# An antibody Fv on the GOLD domain of TMED5

The starting design is an antibody Fv that sits across the beta strands of the GOLD domain from mouse transmembrane emp24 domain-containing protein 5 (TMED5). Every structure and binding effect described here is computed, not measured.

Target sequence: KECFYQPMPLKASLEIEYQVLDGGELDIDFHLTSPEGRTLVFEQRKSDGVHTIETEDGDYMFCFDNTFSTISEKVIFFELIL

Starting design: VH: QVQLQESGPGLVKPSETLSLTCTVSGFSVEGSMLHWVRQAPGKGLEWLGVIIVGIFEKYNTPFTSRLTISVDTSKNQFSLKLSSVTAADTAVYYCARKRLLAFQHWGQGTLVTVSS VL: EIVLTQSPDFQSVTPKEKVTITCRASQSIDSKLHWYQQKPDQSPKLLIKHTSELHSGIPSRFSGSGSGTDFTLTINSLEAEDAATYYCQQLLNNIYTFGQGTKLEIK

Here is the predicted structure of the unmutated complex.
Amino acid sequence: KECFYQPMPLKASLEIEYQVLDGGELDIDFHLTSPEGRTLVFEQRKSDGVHTIETEDGDYMFCFDNTFSTISEKVIFFELIL
Amino acid sequence: QVQLQESGPGLVKPSETLSLTCTVSGFSVEGSMLHWVRQAPGKGLEWLGVIIVGIFEKYNTPFTSRLTISVDTSKNQFSLKLSSVTAADTAVYYCARKRLLAFQHWGQGTLVTVSS
Amino acid sequence: EIVLTQSPDFQSVTPKEKVTITCRASQSIDSKLHWYQQKPDQSPKLLIKHTSELHSGIPSRFSGSGSGTDFTLTINSLEAEDAATYYCQQLLNNIYTFGQGTKLEIK
Repeated sequence: KECFYQPMPLKASLEIEYQVLDGGELDIDFHLTSPEGRTLVFEQRKSDGVHTIETEDGDYMFCFDNTFSTISEKVIFFELIL
Repeated sequence: QVQLQESGPGLVKPSETLSLTCTVSGFSVEGSMLHWVRQAPGKGLEWLGVIIVGIFEKYNTPFTSRLTISVDTSKNQFSLKLSSVTAADTAVYYCARKRLLAFQHWGQGTLVTVSS
Repeated sequence: EIVLTQSPDFQSVTPKEKVTITCRASQSIDSKLHWYQQKPDQSPKLLIKHTSELHSGIPSRFSGSGSGTDFTLTINSLEAEDAATYYCQQLLNNIYTFGQGTKLEIK
């Protein structure tokens, strides 16, 4: 499980793209959490995703989690569009 | 301003290697998902392959034995080599960048004719 | 491998009419379907991403819908500039495929 933080200002746009390139069934669990700790996106066992969020002030956390898999390593391409 | 531009010979002889370069501005080829797509005259779009330099390459199944995509980070360019060409490889070749899971940026395309 | 089959291959259309183009996938691709417009002698242009999201700068007369295997591109009030060839595209398992194309011409 790997988590990343992106600080954002109020009323901005955060777009996130991810795509599983290699590893097992080409799937990953993804979640995105607001600065207050609210889960905004939760996707299980997906090969890719795109999400757009109108932000509040604070740090957004996004995580890629492969703990469901017996294959320990996956390669993920991701990009943030601010 | 994001731009991609294909360059290379417009005429290639059968059995030789087709070689094209895509020159990129407005973003770095390093860390980007870079594609080649072609279109035979009067036909549809055909995906050839993708590269993320140093990390990932994938080629469409018919081309796995003949196609190589490479990146020159110092020149902000990426290239295509297709070996053993025939008339069936005559097409307009496009370079493209995938972003937000879609091909958002395309080059203008360059026609390559395979003829003796 | 996933095959995308578009229908129709060709359609002659009248301005201001509603036009519908379909794309059928040989297996489920969830909602990961994109649409491109290509005018003669031009590069393809992204119209709709993720089944229904208009790309920046695309007129609101374009819309997309569908899920699983059946997808639709709709032009609600056709304009002359919409004469072009339209392609659907998917990327399951890091293999990118396009439909065979649908050509629209103005009557």

Numbering runs sequentially along each chain. Binder residues are marked heavy or light, and all others belong to the target.

Heavy CDR3 lies along the strands, with the backbone of heavy Leu100 and Leu101 hydrogen bonding to target Glu17. Heavy Arg97 and Arg99 form salt bridges with target Glu79, while heavy Lys98 reaches target Glu17 and Gln19. Nearby, heavy Met33, Ile52 and Phe56 cover a hydrophobic patch made of target Phe77 and Leu21. Light Asn94 and Tyr96 hydrogen bond to target Gln19, and light Lys32 pairs with target Asp48.

Each design is built on the best so far, called the template, and compared with it.

## Around target Gln19 and Asp48

The model says leucine in place of light Lys32, with lysine in place of light Leu91, leaves the interface about as strong as before. Light Lys91 takes over the salt bridge to Asp48 and hydrogen bonds to Gln19, but heavy CDR3 loses bonds to Glu17. Gains and losses appear to cancel, and the template stays.

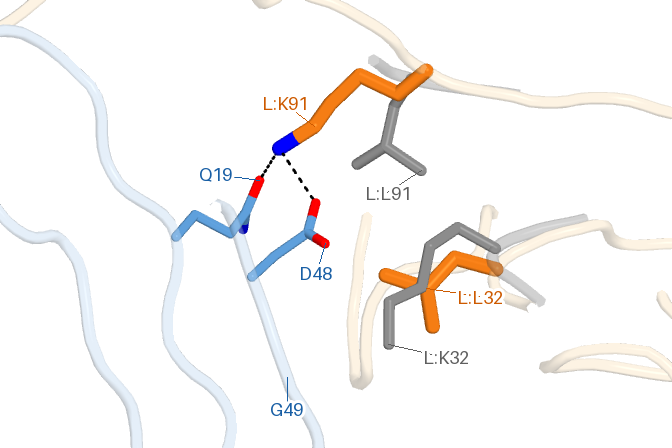
Leucine at light 32 and lysine at light 91 near target Gln19, Asp48 and Gly49, with old side chains gray, new ones orange and target residues blue. The close-ups each come from a single predicted structure, whose polar contacts are dashed; some don't hold up in repeat predictions, and the text doesn't count them.

The binder with glutamine in place of heavy Ile52 and tyrosine in place of light Leu91 is predicted to underperform the template. The glutamine still meets Phe77, though a polar amide may suit that ring less well. The tyrosine rests against Asp48 without offering a countercharge, and heavy Lys98 loses its salt bridge.

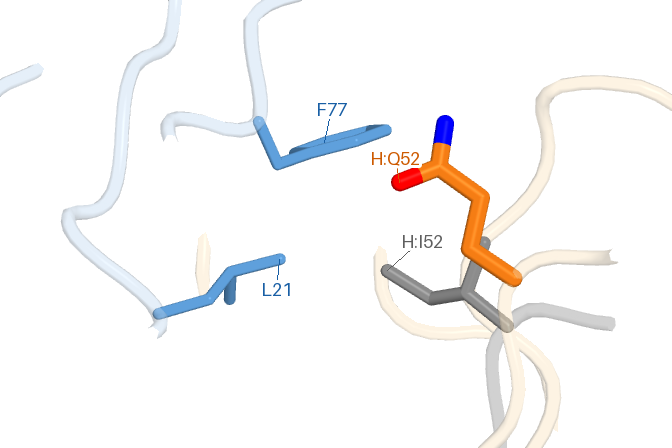
Glutamine at heavy 52, with target Leu21 and Phe77.

With phenylalanine in place of light Leu91 and histidine in place of light Asn94, predicted binding worsens. The asparagine hydrogen bonds to Gln19 and the backbone of Val20 and Leu21. Histidine misses the Leu21 bond, and the phenylalanine only grazes Asp48. Either edit could be responsible.

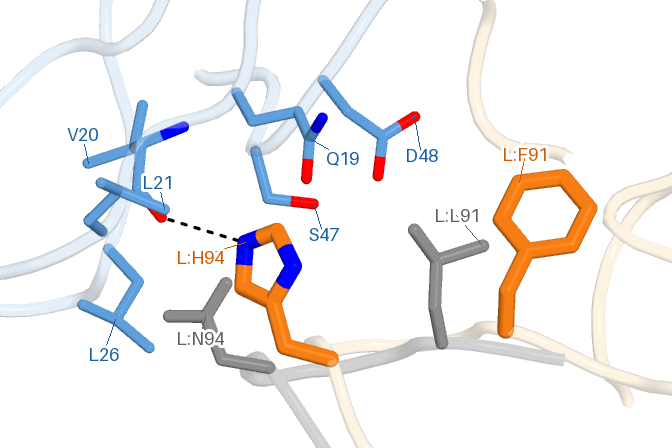
Histidine at light 94 and phenylalanine at light 91, with target Gln19, Val20, Leu21 and Asp48.

## The CDR3 loops along the strands

For the design with asparagine in place of heavy Leu100, computed affinity stays about level. The leucine's contacts with Glu15 and Ile81 give way to a hydrogen bond with Glu15, and the backbone bond to Glu17 survives. The position seems to tolerate a polar side chain, but the edit is not kept.

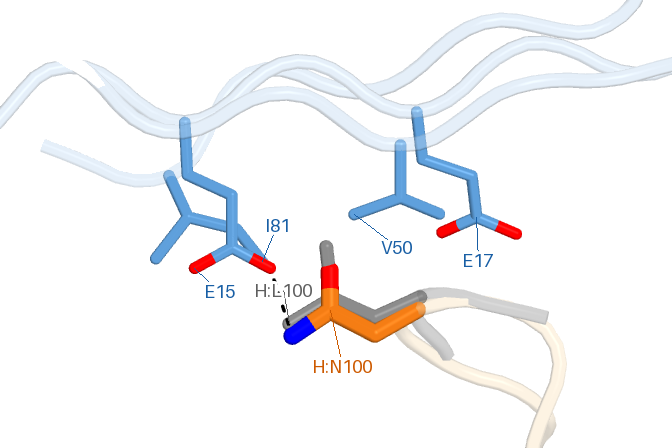
Asparagine at heavy 100, with target Glu15, Glu17, Val50 and Ile81.

Carrying methionine in place of light Asn94, the binder falls short of the template in modelled binding. Methionine still touches Leu21 but makes none of the asparagine's hydrogen bonds, and light Tyr96 also lets go of Gln19. This lone edit suggests that hydrophobic contact cannot replace an amide that satisfies the target's backbone.

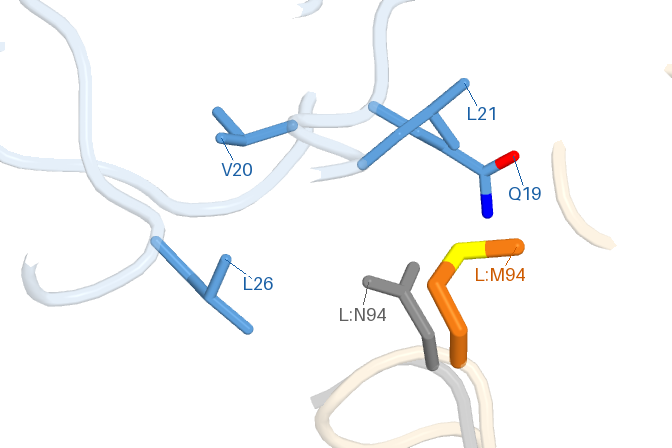
Methionine at light 94, with target Gln19, Val20, Leu21 and Leu26.

With serine in place of heavy Lys98 and glycine in place of heavy Arg99, the binder is expected to rank below the template. Serine gives up Glu17 and Gln19, glycine gives up Ile81 and the Glu79 salt bridge, and heavy Arg97 loses its own bridge. Shortening both side chains probably leaves the loop poorly anchored.

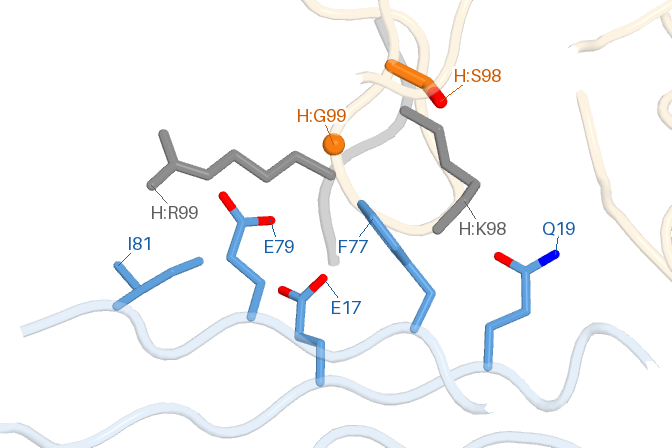
Serine at heavy 98 and glycine at heavy 99, with target Glu17, Gln19, Glu79 and Ile81.

The model says serine in place of heavy Phe56, with arginine in place of heavy Leu100, slightly weakens the interface. Serine hardly reaches Leu21, which the ring covers in the template. The new arginine forms a salt bridge with Glu15, but heavy Arg99 loses its bridge to Glu79, so the added charge may bring little net gain.

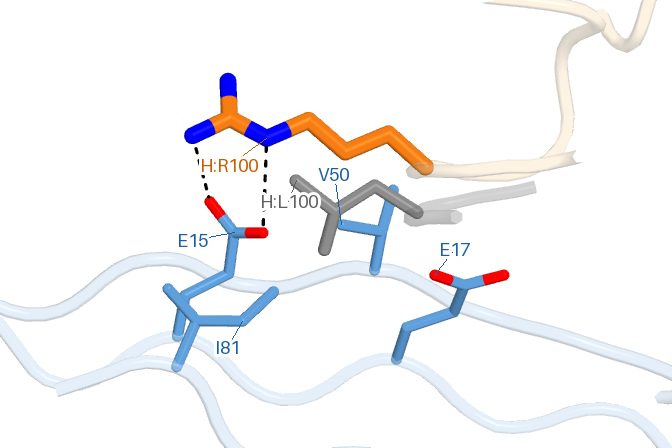
Arginine at heavy 100, with target Glu15, Glu17, Val50 and Ile81.

The binder with serine in place of heavy Glu30 and glutamine in place of heavy Arg99 is predicted to outbind the template. Glutamine swaps the Glu79 salt bridge for a hydrogen bond and still lies against Ile81. Heavy position 30 has no lasting contact either way, though removing a negative charge might help against an acidic surface. The effects cannot be separated, and both edits enter the template.

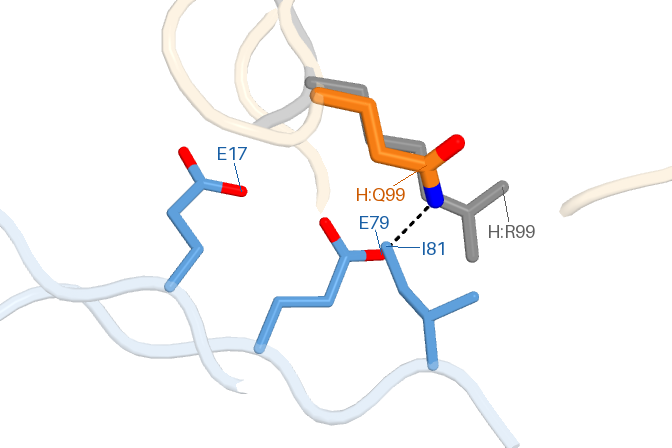
Glutamine at heavy 99, with target Glu17, Glu79 and Ile81.

## The Phe77 patch and the Asp48 edge

With tryptophan in place of heavy Met33 and phenylalanine in place of light His50, predicted binding holds. Tryptophan adds Leu21 to the methionine's contacts with Gln19 and Phe77, while phenylalanine meets Val50 as histidine does. Heavy CDR3 loses bonds to Glu17, perhaps offsetting the wider coverage. The template is unchanged.

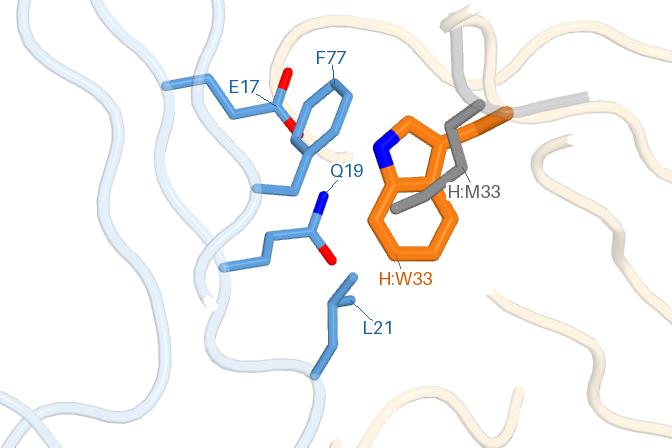
Tryptophan at heavy 33, with target Glu17, Gln19, Leu21 and Phe77.

For the design with isoleucine in place of heavy Met33 and phenylalanine in place of light Asn94, computed affinity falls. Isoleucine keeps Phe77 but loses Gln19. The phenylalanine leans on Gln19 and Leu21 without hydrogen bonding, plausibly the same shortcoming as methionine at that position.

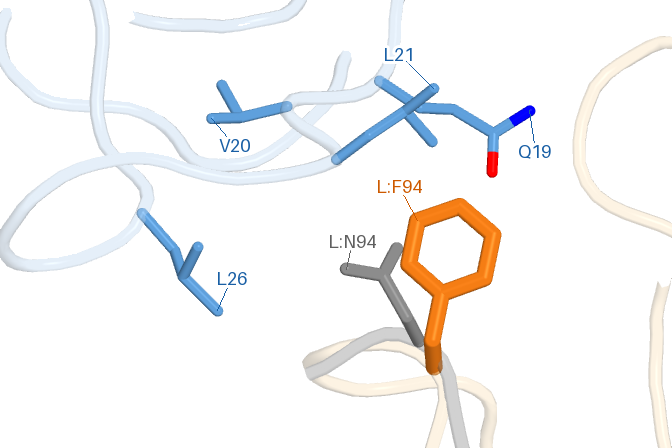
Phenylalanine at light 94, with target Gln19, Val20, Leu21 and Leu26.

Carrying tyrosine in place of light Lys32, the binder slightly outperforms the template in modelled binding. The Asp48 salt bridge goes, and the ring settles on Gly49 and Val50. Glycine leaves the strand's backbone exposed, which may suit a flat ring. Although heavy Leu101 loses hold of Glu17, the edit is carried forward.

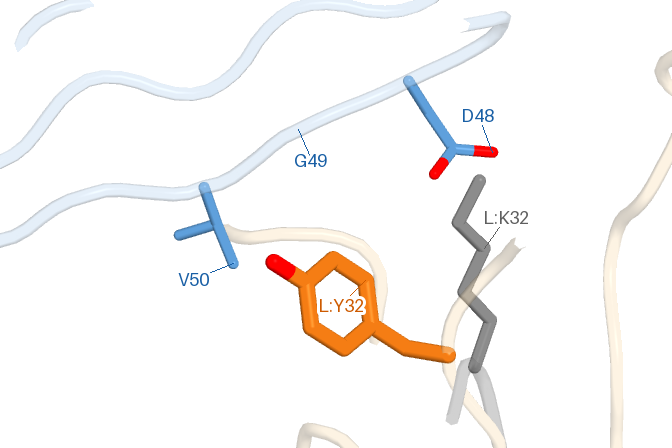
Tyrosine at light 32, with target Asp48, Gly49 and Val50.

With valine in place of heavy Ile52 and lysine in place of light Leu91, the binder is expected to rank above the template. Valine keeps the Phe77 contact. Where leucine only brushes the target, lysine lies along Gln19, hydrogen bonds to Ser47 and forms a salt bridge with Asp48. Light Asp30 also engages Ser47, and heavy Leu101 regains its backbone bond to Glu17. Giving Asp48 a countercharge again is a plausible benefit, although the valine may contribute. Both edits join the template.

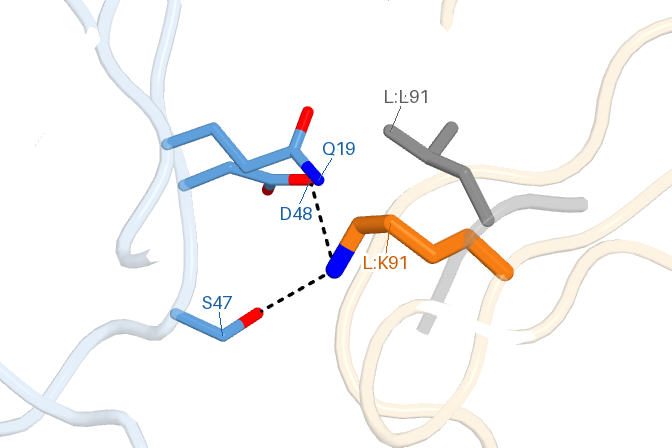
Lysine at light 91, with target Gln19, Ser47 and Asp48.

## Light CDR1 and the loops across the site

The model says arginine in place of heavy Gln99, with proline in place of light Tyr32, weakens the interface. Arginine recovers the Glu79 salt bridge, proline only skims Asp48, and heavy Leu101 loses its backbone bond to Glu17. Proline may distort light CDR1, or glutamine may simply fit heavy position 99 better.

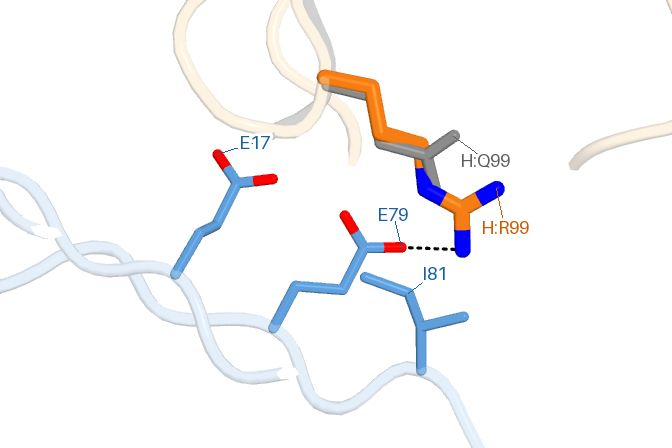
Arginine at heavy 99, with target Glu17, Glu79 and Ile81.

The binder with methionine in place of heavy Val52 and tryptophan in place of light Asn94 is predicted to underperform the template by a wide margin. Methionine stays on Phe77, but tryptophan retains only the Val20 bond from the asparagine's network. Heavy Arg97 and Gln99 both lose their bonds to target Glu79, suggesting that the extra bulk shifts the binder.

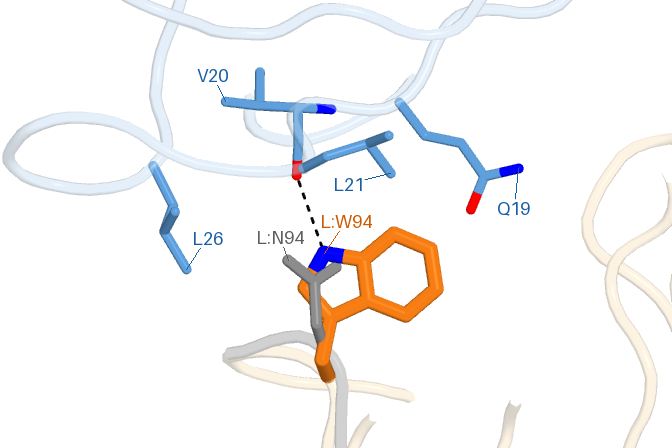
Tryptophan at light 94, with target Gln19, Val20, Leu21 and Leu26.

With isoleucine in place of heavy Val52 and threonine in place of light Ser31, predicted binding worsens sharply. Isoleucine touches Phe77 just as valine does. Threonine drops the serine's hydrogen bond to Asp48, and heavy Leu101 comes away from Asp48 and Gly49. The fit here may be tight, but the contacts do not fully explain so large a fall.

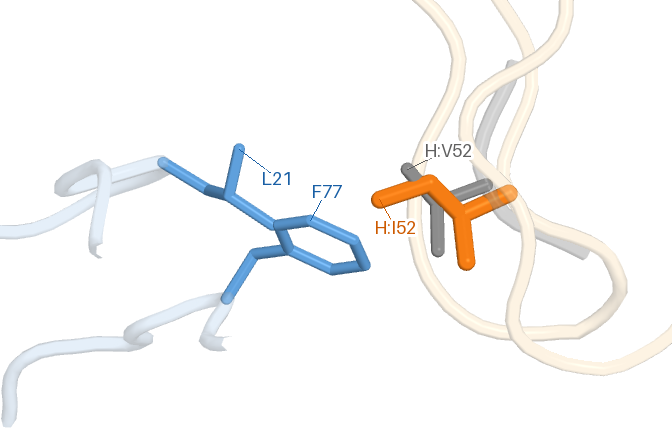
Isoleucine at heavy 52, with target Leu21 and Phe77.

For the design with leucine in place of light Tyr32 and arginine in place of light Asn93, computed affinity falls steeply. Leucine rests on Asp48 and arginine keeps the asparagine's contact with Leu26, so the edited positions show little damage. The cost may be indirect, since light Asp30 loses its hydrogen bonds to Ser47.

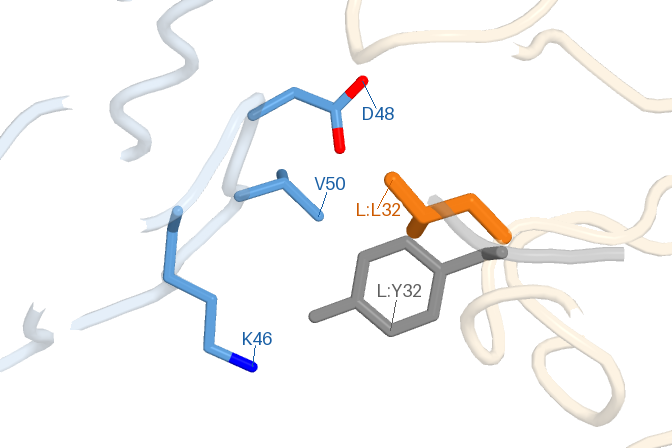
Leucine at light 32, with target Lys46, Asp48 and Val50.

Carrying glutamine in place of heavy Ser32 and glutamate in place of heavy Arg97, the binder trails far behind the template in modelled binding. Glutamine, like serine, makes only glancing contact. Glutamate replaces a salt bridge to Glu79 with a like charge close by, making repulsion the likeliest explanation, though the edit is not tested alone.

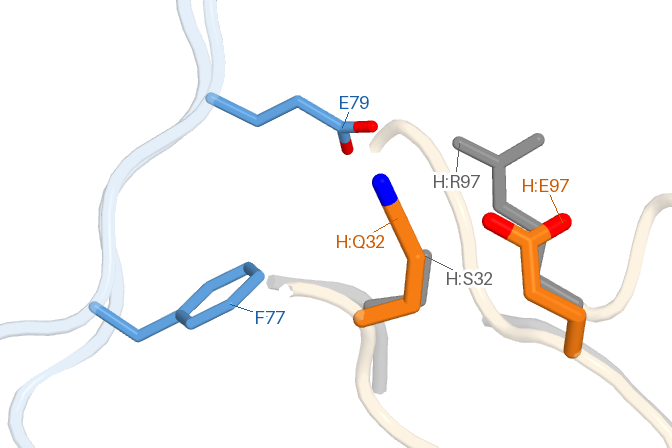
Glutamate at heavy 97 and glutamine at heavy 32, with target Phe77 and Glu79.

With threonine in place of heavy Lys98 and phenylalanine in place of light Tyr32, the binder is expected to rank alongside the template. Threonine loses the hydrogen bond to Gln19, but light Lys91 picks one up. Phenylalanine lies against Asp48, Gly49 and Val50, a stretch that the template's tyrosine now only grazes. These shifts seem to balance, and neither edit is kept.

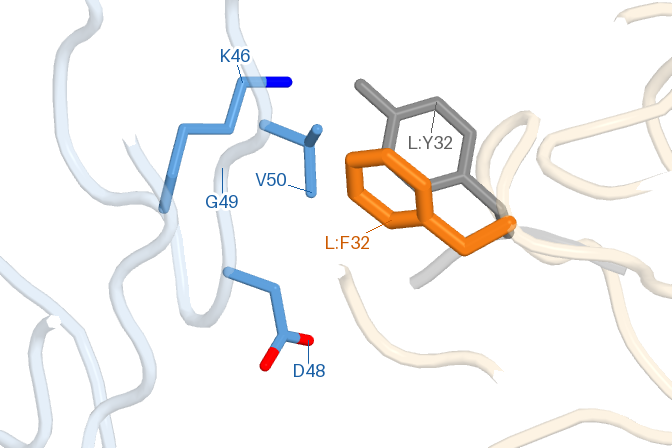
Phenylalanine at light 32, with target Lys46, Asp48, Gly49 and Val50.

## The whole interface

The best design overall carries heavy Ser30, Val52 and Gln99 with light Tyr32 and Lys91. It is predicted to bind far better than the start, and its interface is modelled with confidence.

Final design: VH: QVQLQESGPGLVKPSETLSLTCTVSGFSVSGSMLHWVRQAPGKGLEWLGVIVVGIFEKYNTPFTSRLTISVDTSKNQFSLKLSSVTAADTAVYYCARKQLLAFQHWGQGTLVTVSS VL: EIVLTQSPDFQSVTPKEKVTITCRASQSIDSYLHWYQQKPDQSPKLLIKHTSELHSGIPSRFSGSGSGTDFTLTINSLEAEDAATYYCQQKLNNIYTFGQGTKLEIK

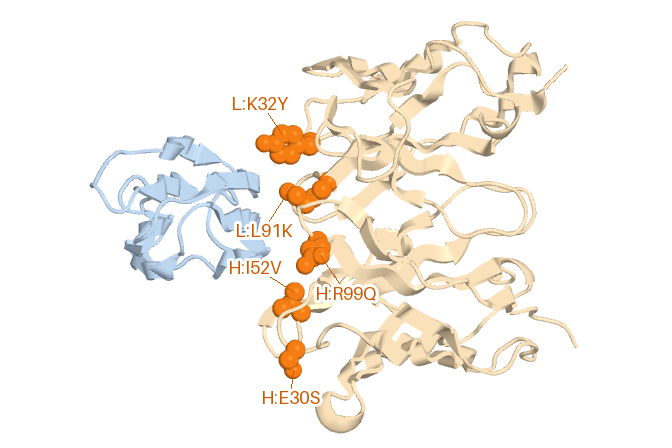
The final complex, with the target pale blue, the binder pale orange and side chains that differ from the start as orange spheres.

The predictions favor a compact amide at light 94, where asparagine bonds to target Gln19 and the backbone of Val20 and Leu21. They also favor well-placed positive charges, with heavy Arg97 facing target Glu79 and light Lys91 facing target Asp48. More charge is not automatically better, as the best design has neutral glutamine at heavy 99 and an aromatic ring at light 32.

Around those anchors, the favored arrangement keeps small polar residues at light 30 and 31 for target Ser47 and Asp48, and hydrophobic ones at heavy 33, 52 and 56 over target Phe77 and Leu21. Heavy 100 and 101 hold target Glu17 through their backbone, leaving some freedom in the side chain at heavy 100.

The clearest things to avoid are a bulky or hydrophobic residue at light 94 and an acid at heavy 97. Paired edits also argue, less directly, against shortening heavy 98 and 99 together, enlarging heavy Val52, or disturbing light CDR1 where it meets the target's Ser47 and Asp48.